The target is the Fe-S cluster assembly protein HesB from Actinomycetes.

Target sequence: MLDITHAASAVIAGLAGDADGDDGGLRIGWSERDGVRAITLAVPARPAAHDEVLLAPSGGRVFVAPDAARHLRGKLLDVRMDVDGQFRFAINHRL

Starting minibinder sequence: SDVNVEVLLKPQPYGDDYVIVYVTDLSKGKSVSVKQDREEREAESTDKKNGITIIVRRLPGKKRVQVIITIEL

In silico complex, binder last:
């Protein structure tokens, strides 16, 4: 299962907007066509059927497609501020 | 490790949001594309340590602007 930090959740909530009446969030998908593998990030997005729904501590929602979920096991979605004061999202291994 | 991605979000000074995509774990053949309102957007980028800068603007009259970032692994 993908872990999500509090900071990443808060930024995702801002990016998705407060879509009243919608379950908006960040969707992480997986694409494999003709031997080409790709990860997709969609924001704002709704969950698709069979997505894992990750409810993060500060209200951001992350939807993980089943095919993506196996590749994100043991990883952490985080955000850090770089030296220029800009937010950098990272999906990395968690030790 | 199968998937390592980094995405930098930098607010646009003129009120538009944009997503800067840094791909830090590149293998041969990796590419990045972005779609907004079902149209592919060109990346404005340096390709090395600074990553790929993609400017996504809120279109007039459209309240919800979805951005889809596809990163080839």
């Amino acid at each position: 299962m993908l872990d999500i930090t509090h900071a990443a959740s808060a930024v995702i909530a801002g990016l998705a907007g407060d879509a009243d009446g919608d379950d908006g969030g960040l969707r992480i998908g997986w694409s494999e066509r003709d031997g080409v593998r790709a990860i997709t990030l969609a924001v704002p997005a709704r969950p698709a059927a069979h997505d894992e729904v990750l409810l993060a501590p500060s209200g951001g929602r992350v939807f993980v497609a089943p095919d993506a979920a196996r590749h994100l096991r043991g990883k952490l979605l985080d955000v850090r501020m770089d030296v220029d004061g800009q937010f950098r999202f990272a999906i990395n291994h968690r030790l | 490790s199968d998937v390592n991605v980094e995405v930098l979000l930098k607010p646009q000074p003129y009120g538009d949001d944009y997503v800067i995509v840094y791909v830090t774990d590149l293998s041969k053949g990796k590419s990045v594309s972005v779609k907004q309102d079902r149209e592919e957007r060109e990346a404005e980028s340096t390709d090395k340590k600074n990553g790929i800068t993609i400017i996504v603007r809120r279109l007039p009259g459209k309240k919800r602007v979805q951005v889809i970032i596809t990163i080839e692994l």

All structures and binding outcomes here are computed predictions, and none has been measured in an experiment.

Does mutating the binder's isoleucine 68 to valine sacrifice predicted binding strength?

Result: No, predicted strength is preserved. Ile68, on the binder's last strand, only grazes target Leu41 and Ala42, and the smaller valine rests against Ala42. The extra methyl group of isoleucine seems to add little. The starting design remains the parent sequence, the best so far and the basis for the next mutant.

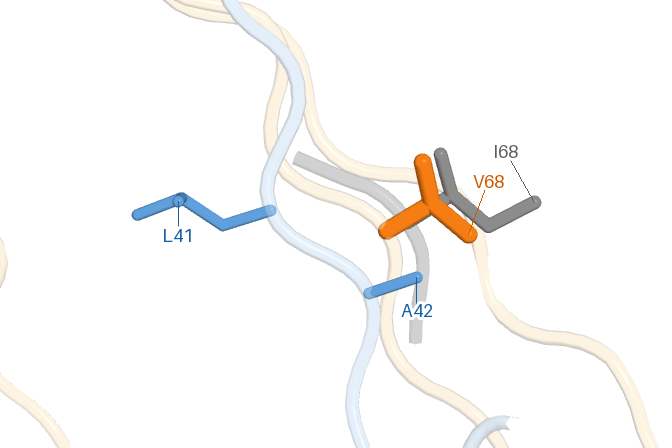
Isoleucine 68 to valine beside target Leu41 and Ala42, with the old side chain gray, the new one orange and target residues blue. Dashes in these pictures mark polar contacts in a single prediction; only those that persist from model to model count as bonds in the text.

With arginine 38 to serine and lysine 63 to histidine together, is the binder expected to hold onto the target as well as before?

Result: Yes, and its predicted hold is even better. Both positions lie in binder loops and make no consistent contact with the target before or after, so contacts do not explain the gain. The pair reduces positive charge, but neither mutation can be credited alone. Both enter the parent sequence.

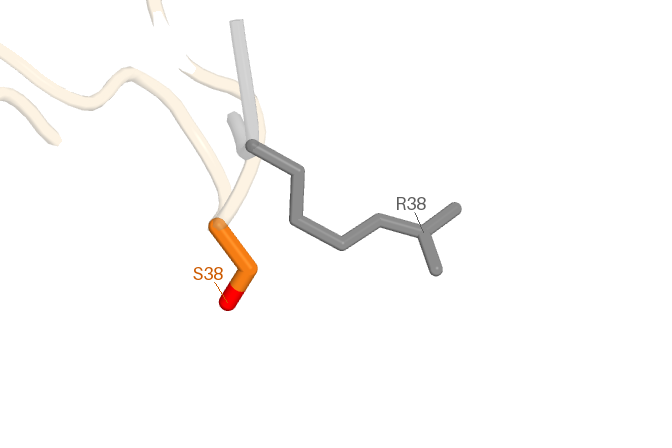
Arginine 38 to serine, with the old binder overlaid on the new pose and no target residue near enough to draw.

True or false: leucine 73 to glutamate weakens the binder's predicted binding.

Result: True, it is predicted to be far weaker. Leu73, the binder's last residue, nestles against target Trp30, Arg37 and Ile39 and shares a backbone hydrogen bond with Arg37. The glutamate mutant cannot be placed reliably on the target, probably because a charged group suits this largely nonpolar patch poorly. Leucine stays.

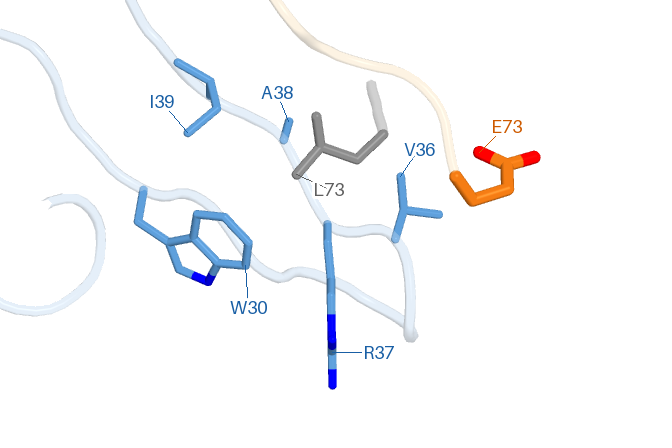
Leucine 73 to glutamate, overlaid on the parent's pose beside target Trp30, Arg37 and Ile39.

What is the verdict on leucine 73 to valine: tighter, looser or the same predicted binding?

Result: About the same. Valine no longer reaches target Ile39, but it keeps the contacts with Trp30 and Arg37 and the backbone hydrogen bond. Taken with the glutamate mutant, this suggests that nonpolar character matters more here than exact length. The parent sequence is unchanged.

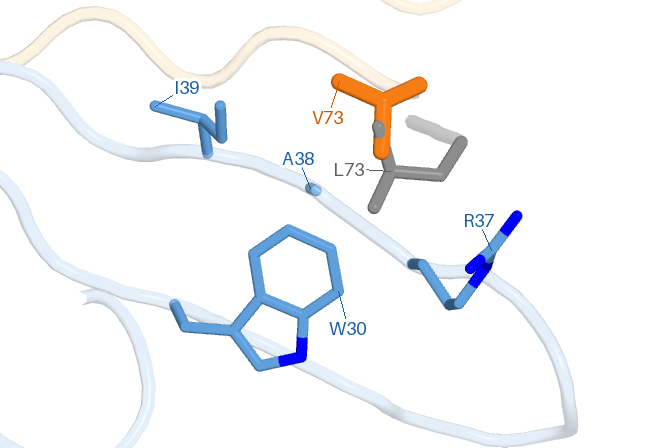
Leucine 73 to valine, with target Trp30, Arg37, Ala38 and Ile39.

I'm deciding whether to order the valine 67 to phenylalanine mutant. Is it predicted to bind better or worse than the parent sequence?

Result: Worse; predicted binding drops. Either residue pairs its backbone with target Val43, and the ring adds no contact of its own. Elsewhere, binder Val7 gains contact with target Leu41, while binder Leu73 loses its packing against target Arg37. The bulkier side chain may shift how the last strand sits, and it is not kept.

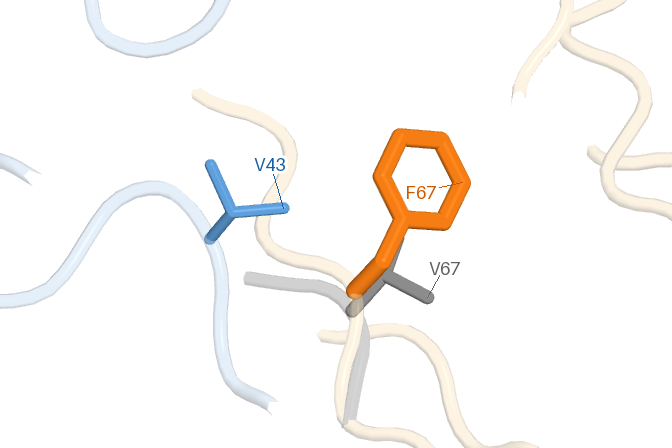
Valine 67 to phenylalanine, next to target Val43.

Does isoleucine 71 to tyrosine cost the binder any modelled binding strength?

Result: Yes, a great deal of modelled strength is lost. Ile71, on the last strand, forms a backbone hydrogen bond with target Ile39 and leans against target Leu41. With tyrosine, no dependable bound arrangement emerges. A large ring with a polar tip probably does not fit the space that isoleucine fills, and Ile71 remains.

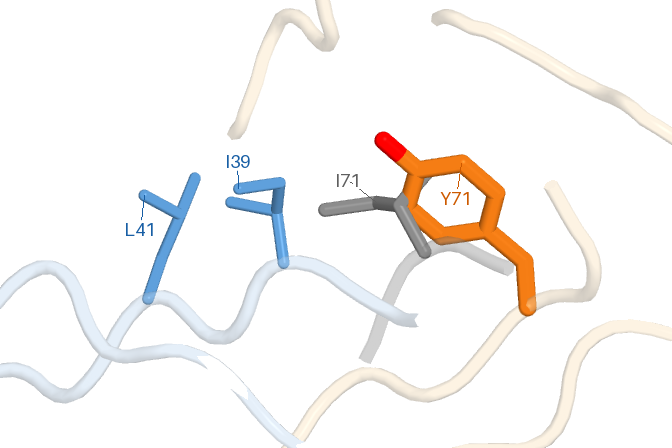
Isoleucine 71 to tyrosine, superimposed on the parent's pose with target Ile39 and Leu41.

Is the threonine 70 to glutamate mutant predicted to hold onto the target as well as its parent?

Result: No, it is predicted to hold on less well. Thr70, also on the last strand, lies against target Thr40. Glutamate keeps that contact and adds a hydrogen bond to target Ser31, a salt bridge to Arg33 and contact with Ala38, while binder Val3 now meets target Leu72. These additions do not explain the drop. Possibly they fail to repay the loss of threonine's preference for strands. Threonine stays.

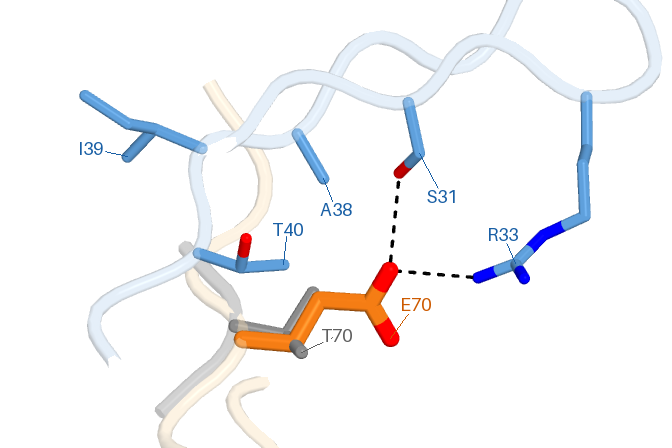
Threonine 70 to glutamate, among target Ser31, Arg33, Ala38 and Thr40.

True or false: aspartate 2 to serine makes this a weaker binder in the prediction.

Result: True, predicted binding becomes much weaker. Asp2, in the binder's opening loop, only brushes target Lys75, yet the serine mutant has no trustworthy placement on the target. So slight a contact hardly accounts for the loss, although attraction between the acid and the lysine may contribute. Aspartate is retained.

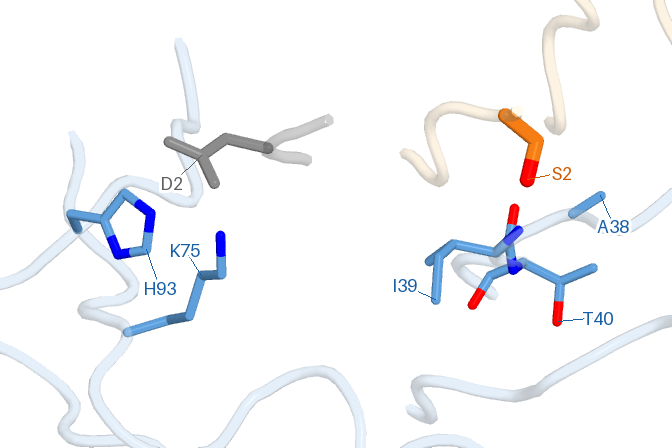
Aspartate 2 to serine, laid onto the parent's pose with target residues including Lys75 and His93.

Give a verdict on proline 11 to isoleucine: is computed binding tighter, looser or the same?

Result: Tighter, as computed. Pro11, on the binder's first strand, touches target Leu15 and Phe87, whereas isoleucine has no lasting target contact. The neighboring binder Lys10, however, gains a hydrogen bond to the backbone of target Asp84 and contact with Gly85. Proline restricts the backbone and lacks an amide hydrogen, so replacing it may let the strand form more regularly. Ile11 joins the parent sequence.

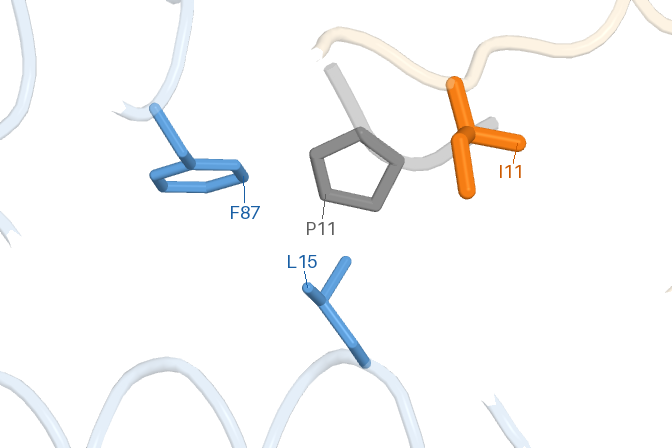
Proline 11 to isoleucine, with target Leu15 and Phe87.

Suppose I order the glutamine 66 to glutamate mutant. Should I expect better or worse binding than from the parent sequence?

Result: Neither; expected binding is about the same. Gln66, on the last strand, hydrogen bonds to the backbone of target Pro44. Glutamate's charged side chain cannot donate that bond and instead sits against target Ala42. The bond appears dispensable, though the parent sequence keeps glutamine.

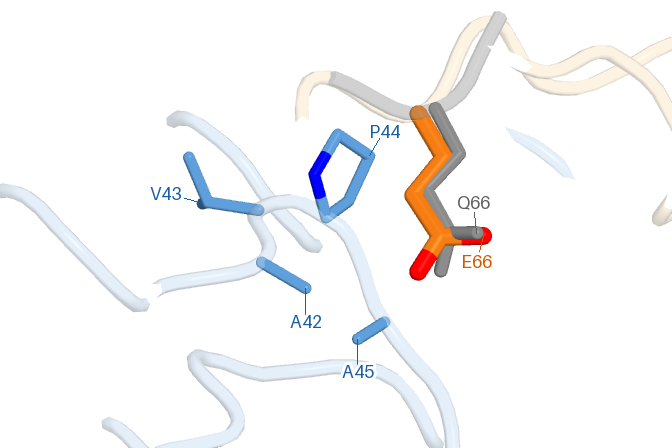
Glutamine 66 to glutamate, alongside target Ala42, Val43, Pro44 and Ala45.

Does isoleucine 68 to alanine sacrifice predicted binding strength?

Result: No, predicted strength holds. Alanine settles against target Ala42, which isoleucine only skims. Nearby, binder Gln66 gains packing with target Pro44, and binder Thr70 trades its packing against target Thr40 for a hydrogen bond. With both valine and alanine tolerated, position 68 seems to need little bulk. The mutation is not carried forward.

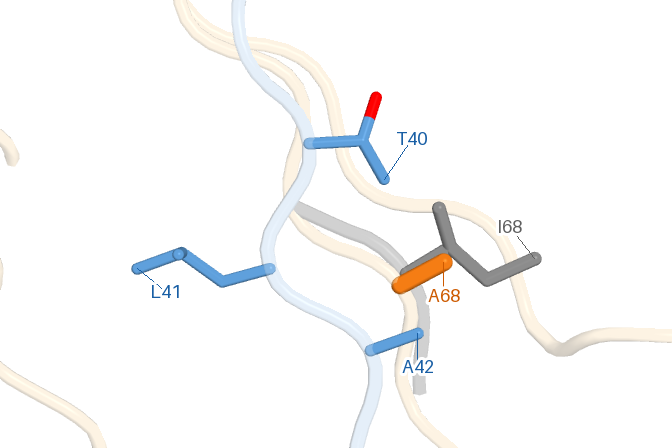
Isoleucine 68 to alanine, with target Thr40, Leu41 and Ala42.

Does the valine 5 to tyrosine mutant, as modelled, still hold onto the target as well as before?

Result: No, its modelled hold is poorer. Val5, on the first strand, meets target Ile91 through both packing and a backbone hydrogen bond. Tyrosine keeps both and also reaches target Ile39, so no lost contact explains the decline. A compact side chain may simply fit better beside these two isoleucines. Valine stays.

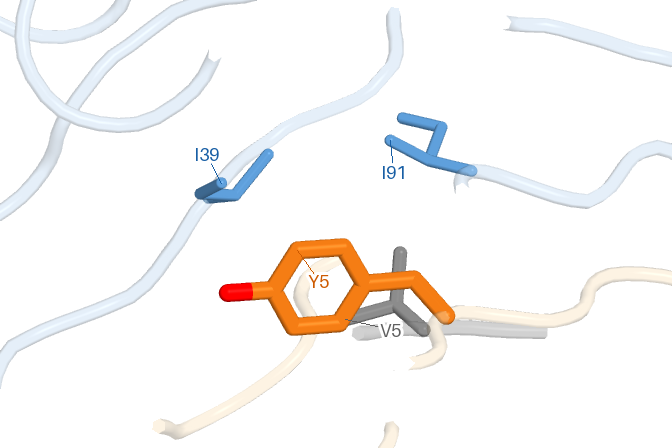
Valine 5 to tyrosine, beside target Ile39 and Ile91.

True or false: glutamate 6 to aspartate weakens predicted binding.

Result: False; predicted binding barely shifts. Glu6, on the first strand, lies along target Arg88 and forms a salt bridge with it. The shorter aspartate gives up the packing but keeps the bridge, suggesting that either acid can serve. Elsewhere, binder Gln66 gains packing with target Pro44, and binder Lys10 parts from target Gly85. The parent sequence retains Glu6.

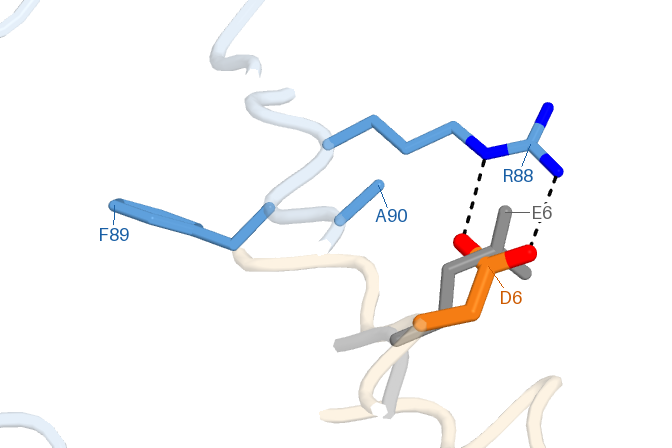
Glutamate 6 to aspartate, with target Arg88, Phe89 and Ala90.

What is the verdict on valine 7 to tyrosine combined with valine 67 to aspartate: tighter, looser or the same predicted binding?

Result: Looser, by prediction. Both backbone hydrogen bonds survive, from position 7 to target Phe89 and from position 67 to target Val43. Tyr7 adds packing against target Leu41 and Phe89, and binder Leu9 reaches target Leu15, but binder Lys10 loses its contacts with target Asp84 and Gly85. Aspartate is a poor strand former and tyrosine may crowd the interface, but their effects cannot be separated here. Neither is kept.

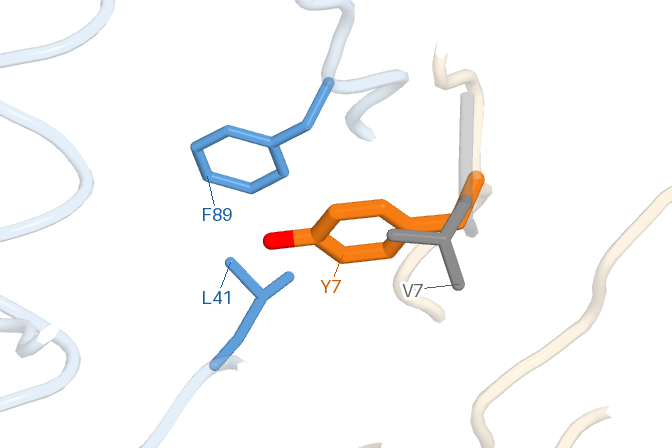
Valine 7 to tyrosine, next to target Leu41 and Phe89.

I'm considering an order for the aspartate 37 to glutamate mutant. Is it predicted to bind better or worse than the parent sequence?

Result: Far better; predicted binding improves greatly. Position 37, on the binder's third strand, makes no persistent target contact with either acid. Elsewhere, binder Leu8 gains contact with target Gln86, binder Leu59 meets target Pro44, and binder Thr70 switches from packing to hydrogen bonding with target Thr40. Packing is lost between binder Val5 and target Ile91, and between binder Lys10 and target Gly85. The effect looks indirect, perhaps because glutamate suits a strand better than aspartate does. Glu37 enters the parent sequence.

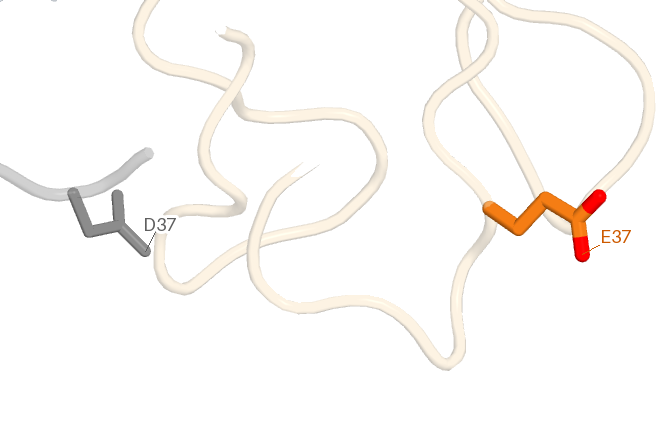
Aspartate 37 to glutamate, with the old binder overlaid on the new pose and no target residue close enough to show.

Does valine 3 to isoleucine give up any computed binding strength?

Result: No, computed strength is about the same. In the binder's opening loop, both residues rest against target Trp30 and hydrogen bond through their backbone to target Lys75. Isoleucine also touches target His71, with no evident benefit, so valine stays.

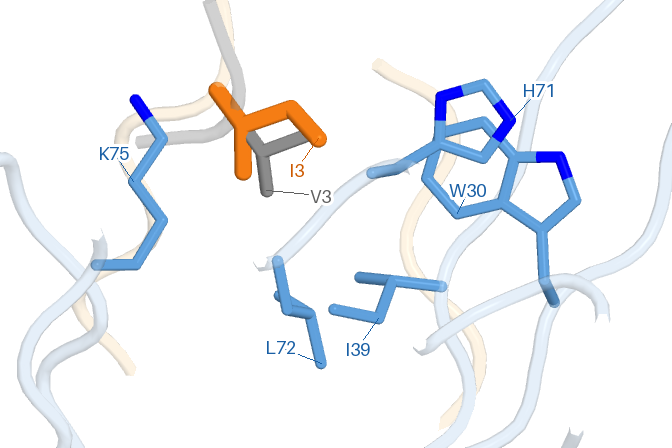
Valine 3 to isoleucine, with target residues including Trp30, His71 and Lys75.

The best design overall carries proline 11 to isoleucine, aspartate 37 to glutamate, arginine 38 to serine and lysine 63 to histidine. It is predicted to bind far better than the starting design, and its interface is modelled with confidence.

Final sequence: SDVNVEVLLKIQPYGDDYVIVYVTDLSKGKSVSVKQESEEREAESTDKKNGITIIVRRLPGKHRVQVIITIEL

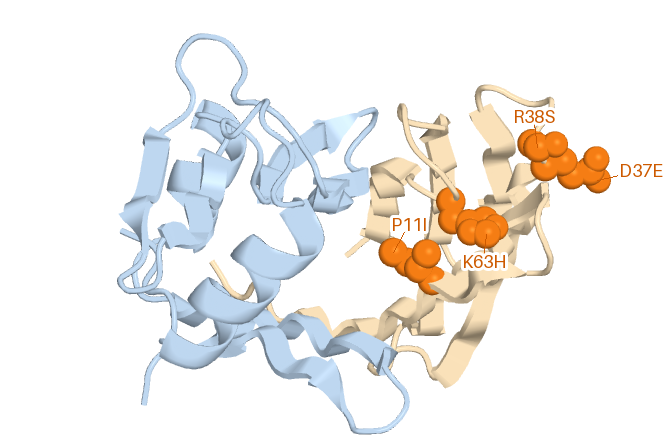
The whole final complex, with the target pale blue, the binder pale orange and side chains that differ from the start as orange spheres.

What does this target want from a binder?

The predictions favor two strands that pair with the target backbone to backbone: binder positions 5, 7 and 9 with target Ile91, Phe89 and Phe87, and binder positions 67, 69 and 71 with target Val43, Leu41 and Ile39. Aliphatic side chains suit these strands, while the aromatic replacements tried at 5, 67 and especially 71 fare worse. Target Trp30 favors nonpolar partners, with valine or isoleucine at binder position 3 and leucine or valine at 73.

Elsewhere on the binder, the predictions favor aspartate at 2 and threonine at 70. They accept either acid at 6 opposite target Arg88, glutamine or glutamate at 66, and smaller side chains at 68. Away from direct contact, they favor Ile11, Glu37 and the pair Ser38 and His63. They argue against glutamate at 70 or 73, serine at 2, and tyrosine at 7 combined with aspartate at 67, and against assuming that added contacts mean tighter predicted binding.